The target was an ArsR family transcriptional regulator from the Terrabacteria group.

Target sequence: MNEKELTSSFKALSCETRRKIIYLLKSKCLCAGDIAKHFELTGATISHHLKVLAEGNLITSKKVGLEIYYSLNIEKYNVLSRWFQFLNDIENFKEKGIK

Starting nanobody binder, numbered sequentially along the chain: QVQLQESGGGLVQAGGSLRLSCAASGNISSIIATGWYRQAPGKEREFVASISSGGHTSYADSVKGRFTISRDNAKNTVYLQMNSLKPEDTAVYYCAVLLQSDMFSDDDFTYWGQGTQVTVSS

A model of the two together, with the target as the first chain:
């Protein structure tokens, strides 16, 4: 796992608004206009958040007509989950001598 | 799968109006956007308008203010209301849908209707 990629993913996740965008995209594909309806924020601000999410590889996009549609990049979340599990897994490779 | 049925085309005088319909059947819950495209003889197919499942609409500059896209969820039908028609609007009009599965496809839309002719005379 590349440290630069990891940093970008954590940067993207560090913002409450971006996490709420992720929640909106659970099992859905939405365009920026649909996403913006759920926030009292400008279209430019929403576009910035989507850019940061894309840079973190947390969402994927497809341009259709004049609109860009977004969905979660599910594989990235699996990678991050495995990374947290790696940190949490502590194996004792030494035989314990108990006295 | 999704099937699309277009209707509402025809011959109309300049300044007139038409309403196109695109009725969808099949697995319509997977539709995330519906679009209208048009193709005049000897020209490439061009984008006209789209509506997302969330209701967000988008229009080509050449039709803004004259055309309105809308959706009737009860009938699973998307409409294109075309007002103030011009001879330049003469084309075969196609509806198309984007499915959730298409987010990883190279094509803009996966399913297209057969087309309906719109002819605007002077």
């Amino acid at each position: 796992m590349n440290e630069k990629e990891l940093t970008s993913s954590f940067k993207a996740l560090s913002c409450e608004t971006r996490r709420k965008i992720i929640y909106l995209l659970k099992s859905k594909c939405l365009c920026a206009g649909d996403i913006a309806k759920h926030f009292e924020l400008t279209g430019a601000t929403i576009s910035h958040h989507l850019k940061v999410l894309a840079e973190g590889n947390l969402i994927t996009s497809k341009k259709v007509g004049l609109e860009i549609y977004y969905s979660l990049n599910i594989e990235k979340y699996n990678v991050l989950s495995r990374w947290f599990q790696f940190l949490n897994d502590i194996e004792n490779f030494k035989e314990k001598g108990i006295k | 799968q999704v099937q699309l049925q277009e209707s509402g085309g025809g011959l109309v005088q300049a300044g007139g109006s038409l309403r196109l319909s695109c009725a969808a059947s099949g697995n319509i819950s997977s539709i995330i956007a519906t679009g209208w495209y048009r193709q005049a003889p000897g020209k490439e197919r061009e984008f006209v308008a789209s509506i997302s499942s969330g209701g967000h609409t988008s229009y080509a500059d050449s039709v803004k203010g004259r055309f309105t896209i809308s959706r009737d969820n009860a009938k699973n039908t998307v409409y294109l209301q075309m007002n103030s028609l011009k001879p330049e609007d003469t084309a075969v009009y196609y509806c198309a849908v984007l499915l959730q599965s298409d987010m990883f496809s190279d094509d803009d839309f996966t399913y297209w209707g057969q087309g309906t002719q719109v002819t605007v005379s002077s």

All structures and effects of sequence changes were inferred from computer predictions, not measured.

In the first round, binding was evaluated for S53Y+F109L, which was predicted to hurt it badly. The binder's S53, in CDR2, had only grazed target C29, while F109, in CDR3, had rested against target V64. The variant could not be placed reliably on the target. Either the added bulk at 53 or the loss of the ring at 109 might have been responsible.

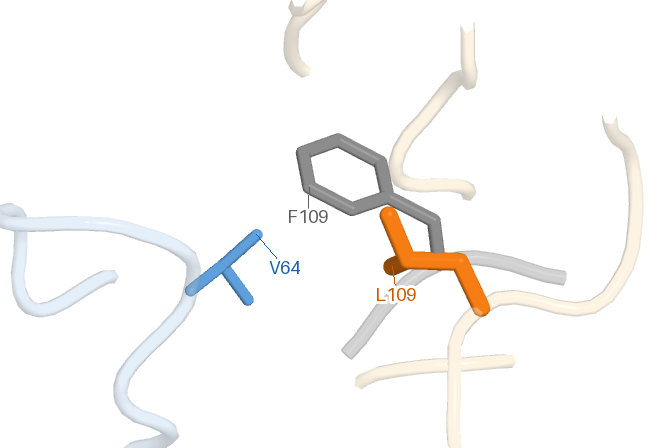
F109L beside target V64, with the old side chain in gray, the new one in orange and target residues in blue. Here and below, any dashes link polar atoms that lie close in one sampled model; the text follows the consensus of the predictions, so the two can differ.

The A33V variant of the binder gained predicted affinity. In CDR1, alanine had touched only target Y69, whereas valine also reached V64, its two extra methyl groups probably filling out a nonpolar patch. Elsewhere, binder H56 gained a backbone hydrogen bond to target D34, and Q100 engaged target S27 and K28. Binder L98 lost contact with target V64 and Y69, and D102 lost a backbone bond to target K62. A33V was carried forward.

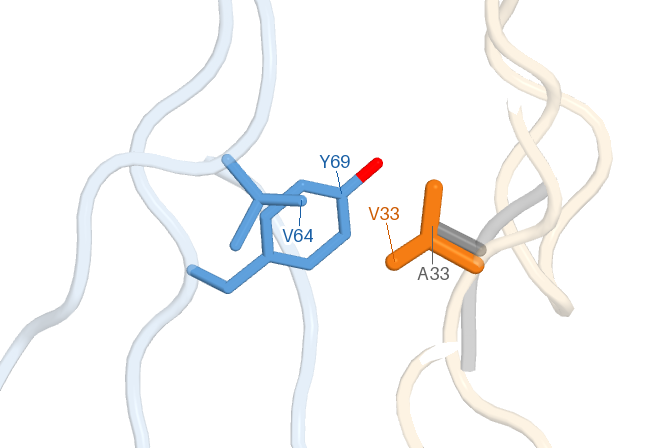
A33V with target V64 and Y69.

For L98A+Q100E, in CDR3, predicted affinity was lower than for the best design so far. L98 had lain against target K62, but alanine merely brushed V64. Q100 had contacted target K28 and C29 and hydrogen-bonded to the backbone of S27, while glutamate kept only C29. Both substitutions shed contacts, which presumably outweighed the return of the binder's D102 bond to target K62.

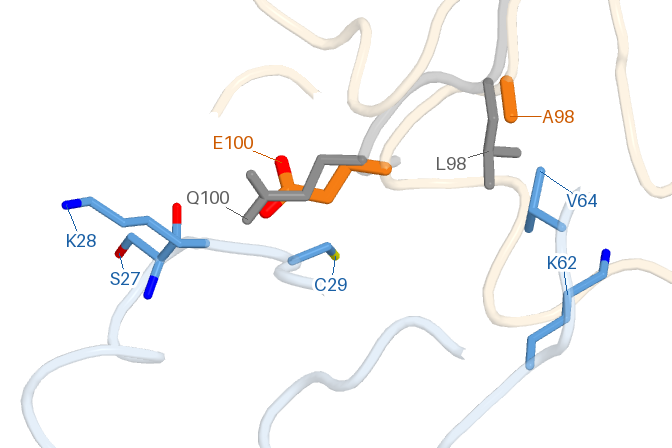
Q100E and L98A with target S27, K28, C29, K62 and V64.

After I32G+F104L, the modelled interface was plausibly much less stable. The binder's I32, in CDR1, had leaned on target C29, and F104, in CDR3, on target T60. No dependable complex emerged. Glycine removes a hydrophobic side chain and loosens the backbone, which could have been costly, but its effect could not be separated from that of the leucine.

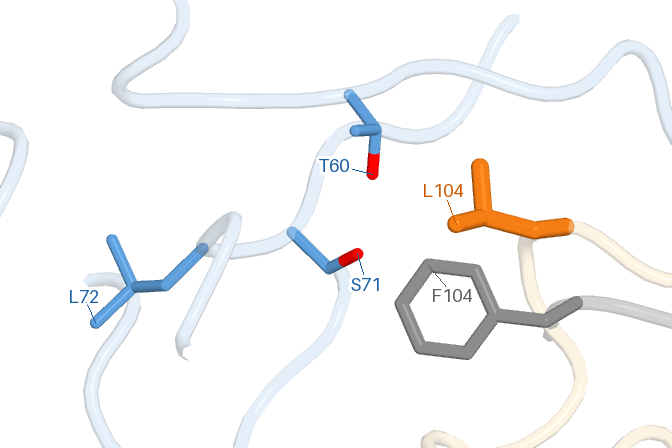
F104L with target T60, S71 and L72.

According to the model, I32V+S52Y likely diminished binding greatly. Valine shortened the side chain that met target C29. Tyrosine replaced a small CDR2 serine that had hydrogen-bonded to target D34 while sitting against Y69. The variant's position on the target was left uncertain, so crowding by the new ring was only a possible explanation.

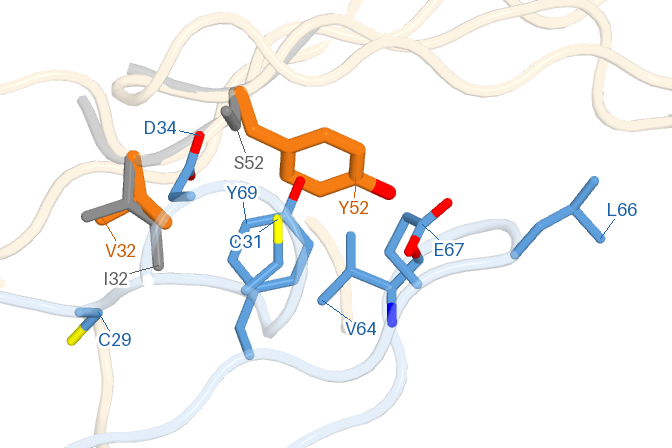
S52Y and I32V laid onto the earlier design's pose, with target C29, D34 and Y69 among the residues drawn.

The next round considered S52P+H56N, which worsened predicted binding sharply. Proline removed the hydroxyl available to target D34 and constrained the CDR2 backbone. Asparagine replaced a histidine that had contacted target C31, G33 and E67 and formed hydrogen bonds with D34 and E67. No credible binding arrangement was found, perhaps because two parts of one polar network were disturbed together.

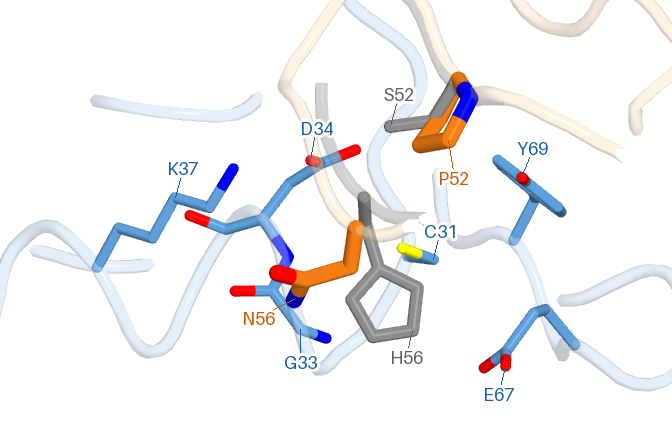
H56N and S52P laid onto the earlier design's pose, with target C31, G33, D34 and E67 among the residues drawn.

Binding was then evaluated for M103F+F104D, which was predicted to help. In CDR3, M103 had contacted target C29, S61, K62, Y69 and Y70. Phenylalanine kept all of these and added T60, S71 and a backbone hydrogen bond to K62, while aspartate at 104 largely gave up the contact with target T60. A broad, rigid ring seemed to suit this stretch of target strands, although the round did not isolate it. Both substitutions were kept.

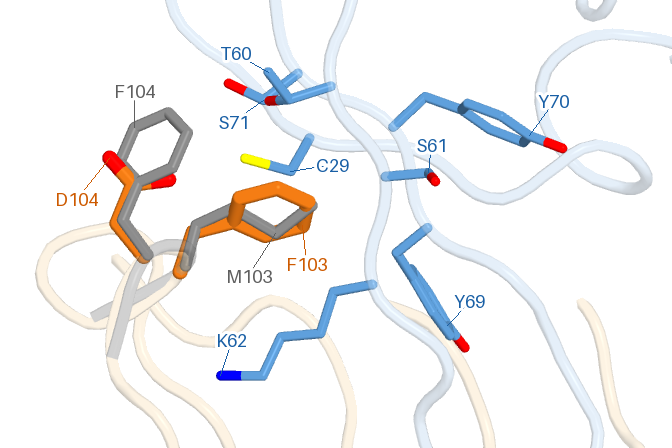
M103F and F104D with target C29, T60, S61, K62, Y69, Y70 and S71.

The Y59H variant kept about the same predicted affinity. Tyrosine and histidine alike made only glancing contact with target L66, suggesting that this CDR2 position lay at the margin of the interface. The best design so far retained Y59.

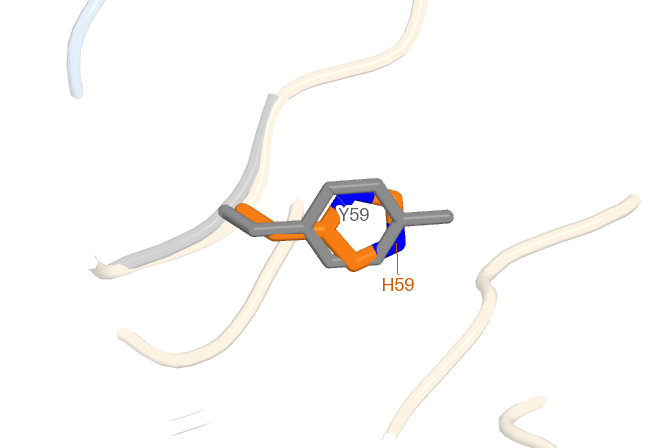
Y59H, with no target residue close enough to be drawn.

For S29G+Q100K+T110S, predicted affinity was higher than for the best design so far. Binder positions 29 and 110 made no lasting target contact before or after. Lysine at 100 gave up glutamine's hydrogen bond but lay along target S27, K28 and C29, as its long aliphatic stem would allow. Framework Y37 gained a hydrogen bond to the backbone of target G65, and binder S105 lost one to target K62. The source of the gain remained unresolved, and all three substitutions were carried forward.

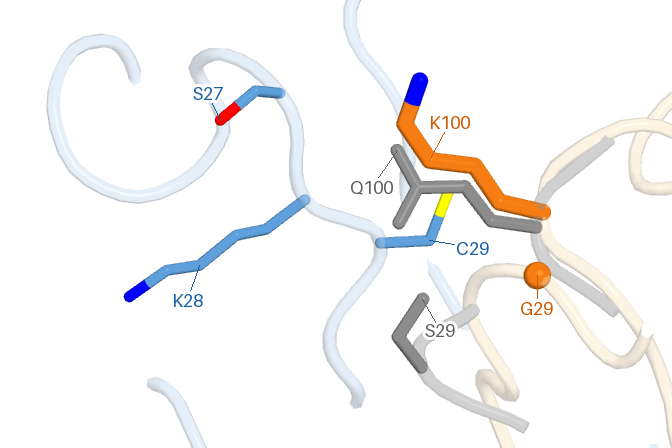
Q100K and S29G with target S27, K28 and C29.

With S52R+L98Y+D108E, the predicted interface was far less stable, and the binder had no well-defined placement. S52 had bonded to target D34, L98 had met K62, and D108 had skimmed K62 through V64. Arginine might have paired with the target's aspartate, but its length may have been hard to accommodate in a serine's space. The two CDR3 substitutions also added bulk.

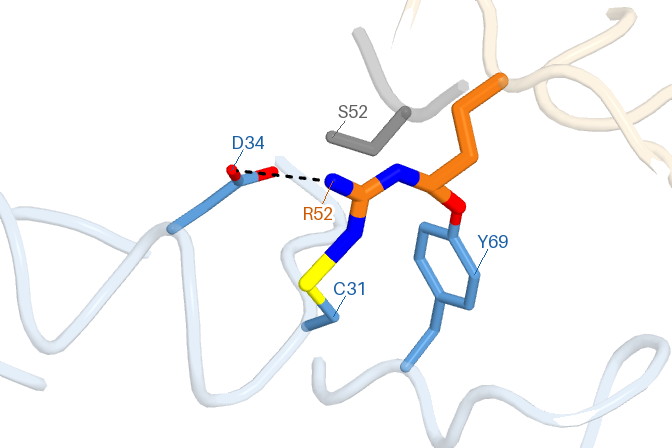
S52R with target C31, D34 and Y69.

The model indicated that S53N+F103S likely weakened binding severely. The binder's S53 had been only lightly in touch with target C29 and L30, whereas F103 had spanned a wide surface between target C29 and S71. The complex could not be modelled with confidence. Replacing that ring with a small polar group seemed the likelier cause.

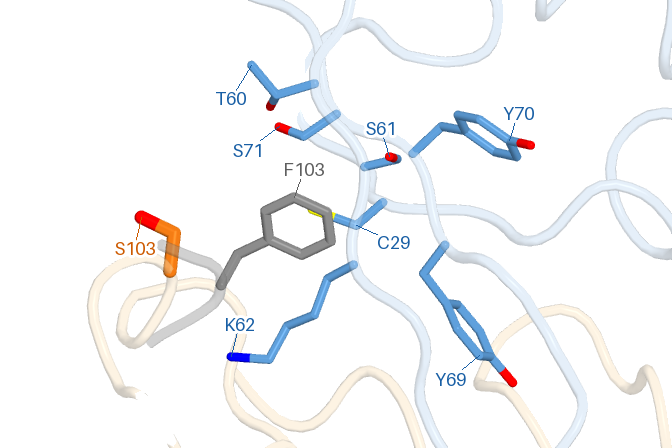
F103S laid onto the earlier design's pose, with target C29, T60, S61, K62, Y69, Y70 and S71.

Next came L98T+F103H+D107L, which left predicted binding much worse. Threonine at 98 met target V64 instead of K62, and leucine at 107 preserved the backbone hydrogen bond to K62. Histidine at 103 barely reached target T60, K62 and S71, suggesting that a smaller, more polar ring could not stand in for phenylalanine. Binder I32 also lost a contact it had acquired with target Y69, and Y37 lost its bond to target G65.

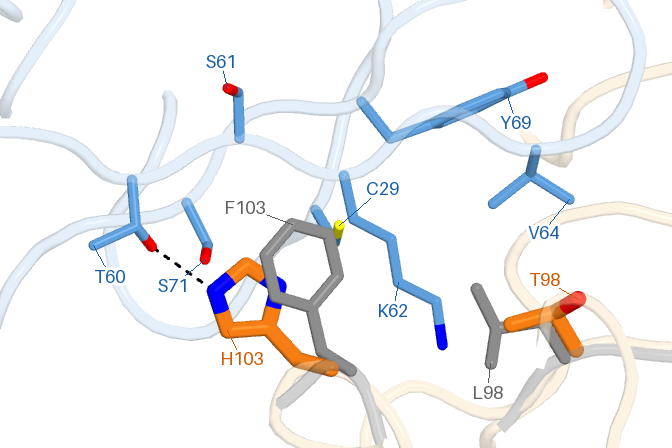
F103H and L98T with target C29, T60, S61, K62, V64, Y69 and S71.

Evaluation of D107T+F109I showed that it neither helped nor hurt predicted binding appreciably. Threonine, like aspartate and leucine, held target K62 through the backbone, which probably explained the tolerance at 107. Isoleucine at 109 made lighter contact with target V64 than phenylalanine had. Binder D102 regained its bond to target K62, while Y37 and L98 lost their contacts. Neither substitution was adopted.

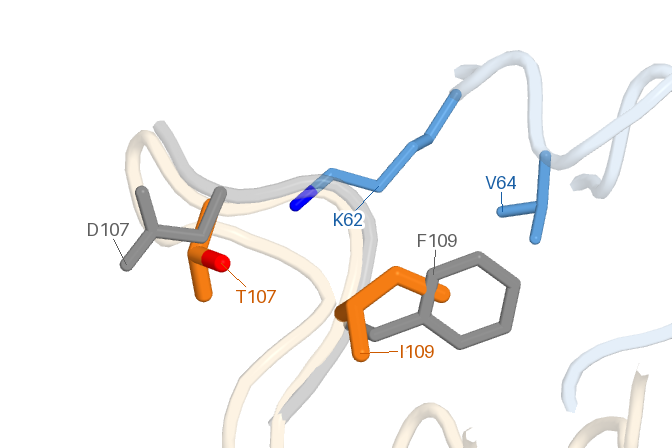
D107T and F109I with target K62 and V64.

The S52D+G54S+D108G variant lost predicted affinity. Aspartate at 52 hydrogen-bonded to target Y69 but put a negative charge beside target D34, serine's former partner. Serine at 54 lacked glycine's backbone bond to target K37, and binder H56 lost its contacts with target G33 and D34. New hydrogen bonds from G108 to target K62 and D104 to target T60 apparently did not offset the likely repulsion and the disturbance of CDR2.

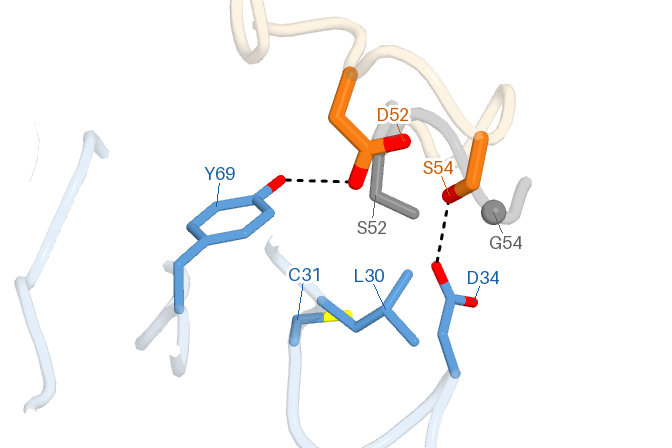
S52D and G54S with target L30, C31, D34 and Y69.

For S52G+S53N+Y59F, computed affinity was lower than for the best design so far. Glycine at 52 lost the hydrogen bond to target D34 and most of the contact with Y69, although binder G54 gained a backbone bond to D34. Positions 53 and 59 stayed peripheral, near target C29 and L66 respectively. The contacts thus pointed to the missing serine side chain, implying that smallness alone was insufficient at 52.

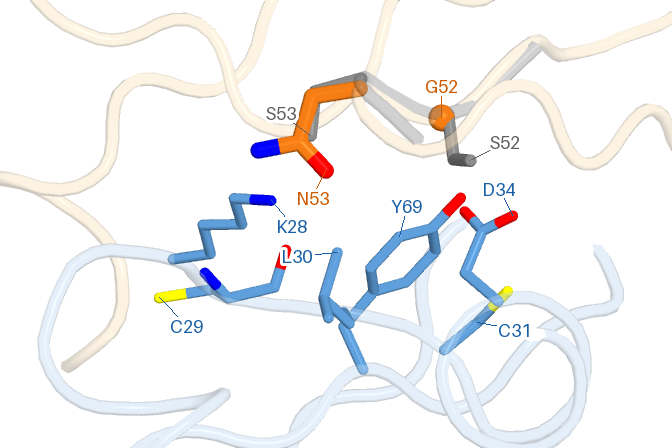
S52G and S53N with target K28, C29, L30, C31, D34 and Y69.

After L98F+F103M+S110T, the modelled interface was plausibly far less stable. Phenylalanine at 98 added target V64 to its K62 contact, and position 110 stayed clear of the target. Methionine at 103 gave up target T60, S71 and the backbone bond to K62, while binder I32 and Y37 lost target Y69 and G65 respectively. This fitted a preference for phenylalanine at 103, though the new ring at 98 may also have displaced its neighbors.

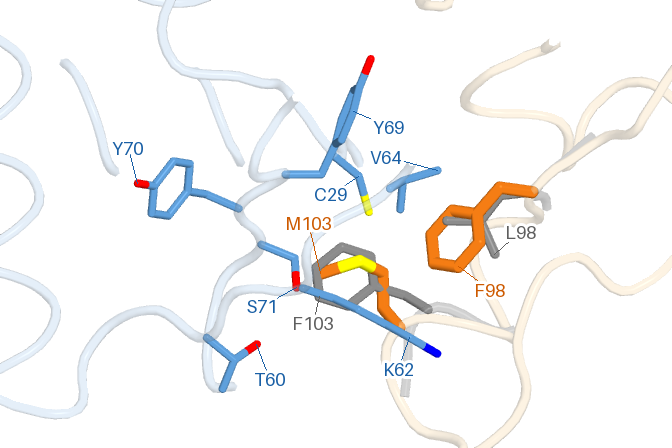
F103M and L98F with target C29, T60, K62, V64, Y69, Y70 and S71.

By the model's account, G29D+G54F+F103I likely diminished binding greatly. Binder position 29 remained out of contact. Phenylalanine at 54 met target L30 and D34 but lacked the backbone bond to K37. Isoleucine at 103 retained only target C29 and K62, suggesting that a branched hydrophobic group could not cover the surface that the flat ring had.

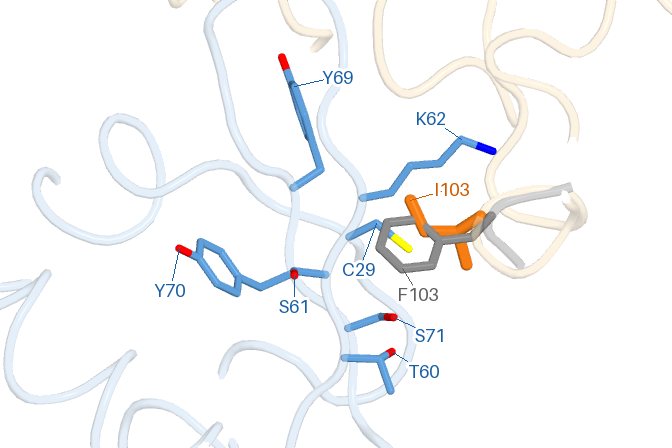
F103I with target C29, T60, S61, K62, Y69, Y70 and S71.

Another round considered F103E+D108Q, which worsened predicted binding markedly. Glutamate exchanged all of the ring's packing for a hydrogen bond to target S71, while glutamine at 108, much like aspartate, only skirted target K62 through G65. The polar bond was probably poor compensation for the lost nonpolar contact.

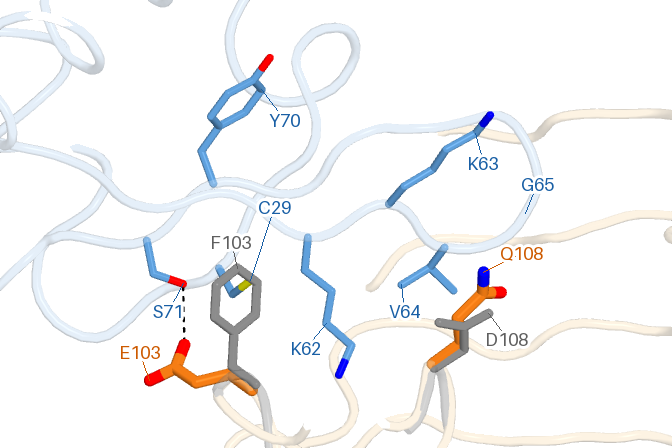
F103E and D108Q with target C29, K62, K63, V64, G65, Y70 and S71.

Binding was evaluated for V33A+G55D+L98F, which was predicted to hurt it substantially. Alanine at 33 lost target V64, which phenylalanine at 98 picked up. Aspartate at 55, like glycine, lay loosely near target D34 and K37. Hydrogen bonds from binder Y37, H56 and F103 to target G65, D34 and K62, respectively, disappeared, although D102 regained its own. Covering V64 from position 98 apparently did not replace the fit of V33.

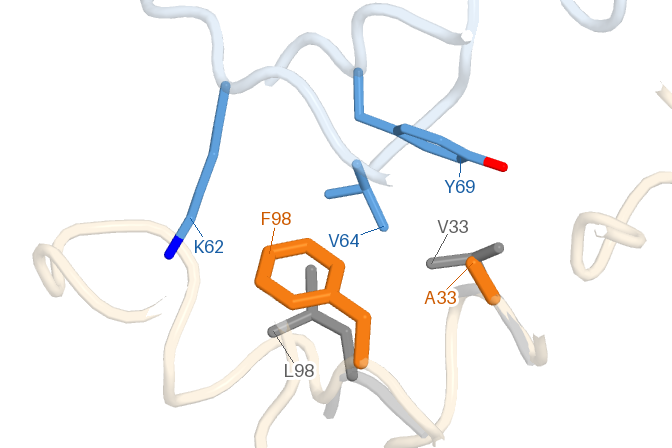
V33A and L98F with target K62, V64 and Y69.

The best design overall came from the ninth round and carried S29G+A33V+Q100K+M103F+F104D+T110S. Its modelled interface was confident, and its predicted binding was far better than that of the starting nanobody.

Final sequence: QVQLQESGGGLVQAGGSLRLSCAASGNIGSIIVTGWYRQAPGKEREFVASISSGGHTSYADSVKGRFTISRDNAKNTVYLQMNSLKPEDTAVYYCAVLLKSDFDSDDDFSYWGQGTQVTVSS

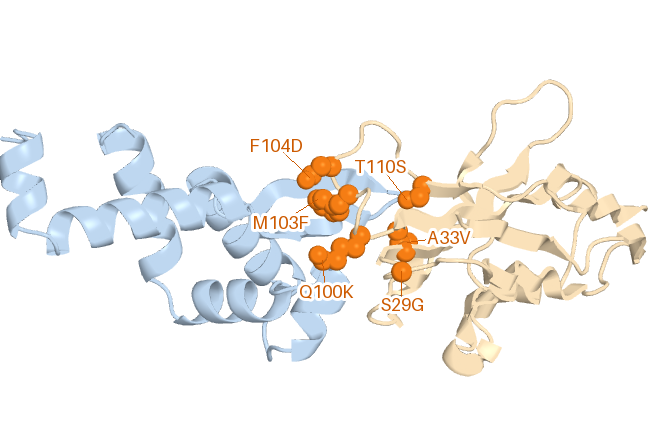
The final complex, with the target in pale blue, the binder in pale orange and the side chains that differ from the start as orange spheres.

The predictions favored a binder that covered the target's strands with well-fitted hydrophobic groups. Phenylalanine at 103 reached target C29, T60 to K62 and Y69 to S71, and every variant that replaced it fared far worse, though always with other substitutions present. Valine at 33, against target V64 and Y69, was the only gain traced to a single substitution. Binder I32, framework F47, L98 and K100 extended the packing, and no variant with a smaller or aromatic residue at 98 improved on leucine.

Near target D34, K37 and E67, the predictions favored a compact polar CDR2, with serine at 52, glycine at 54 and histidine at 56. Backbone hydrogen bonds from binder positions 103, 105 and 107 held target K62, while positions 59, 107 and 109 tolerated some variation. The patterns to avoid, as far as combined substitutions could reveal them, were bulk, negative charge or loss of the hydroxyl at 52, a side chain at 54, and small, polar or branched replacements for the ring at 103.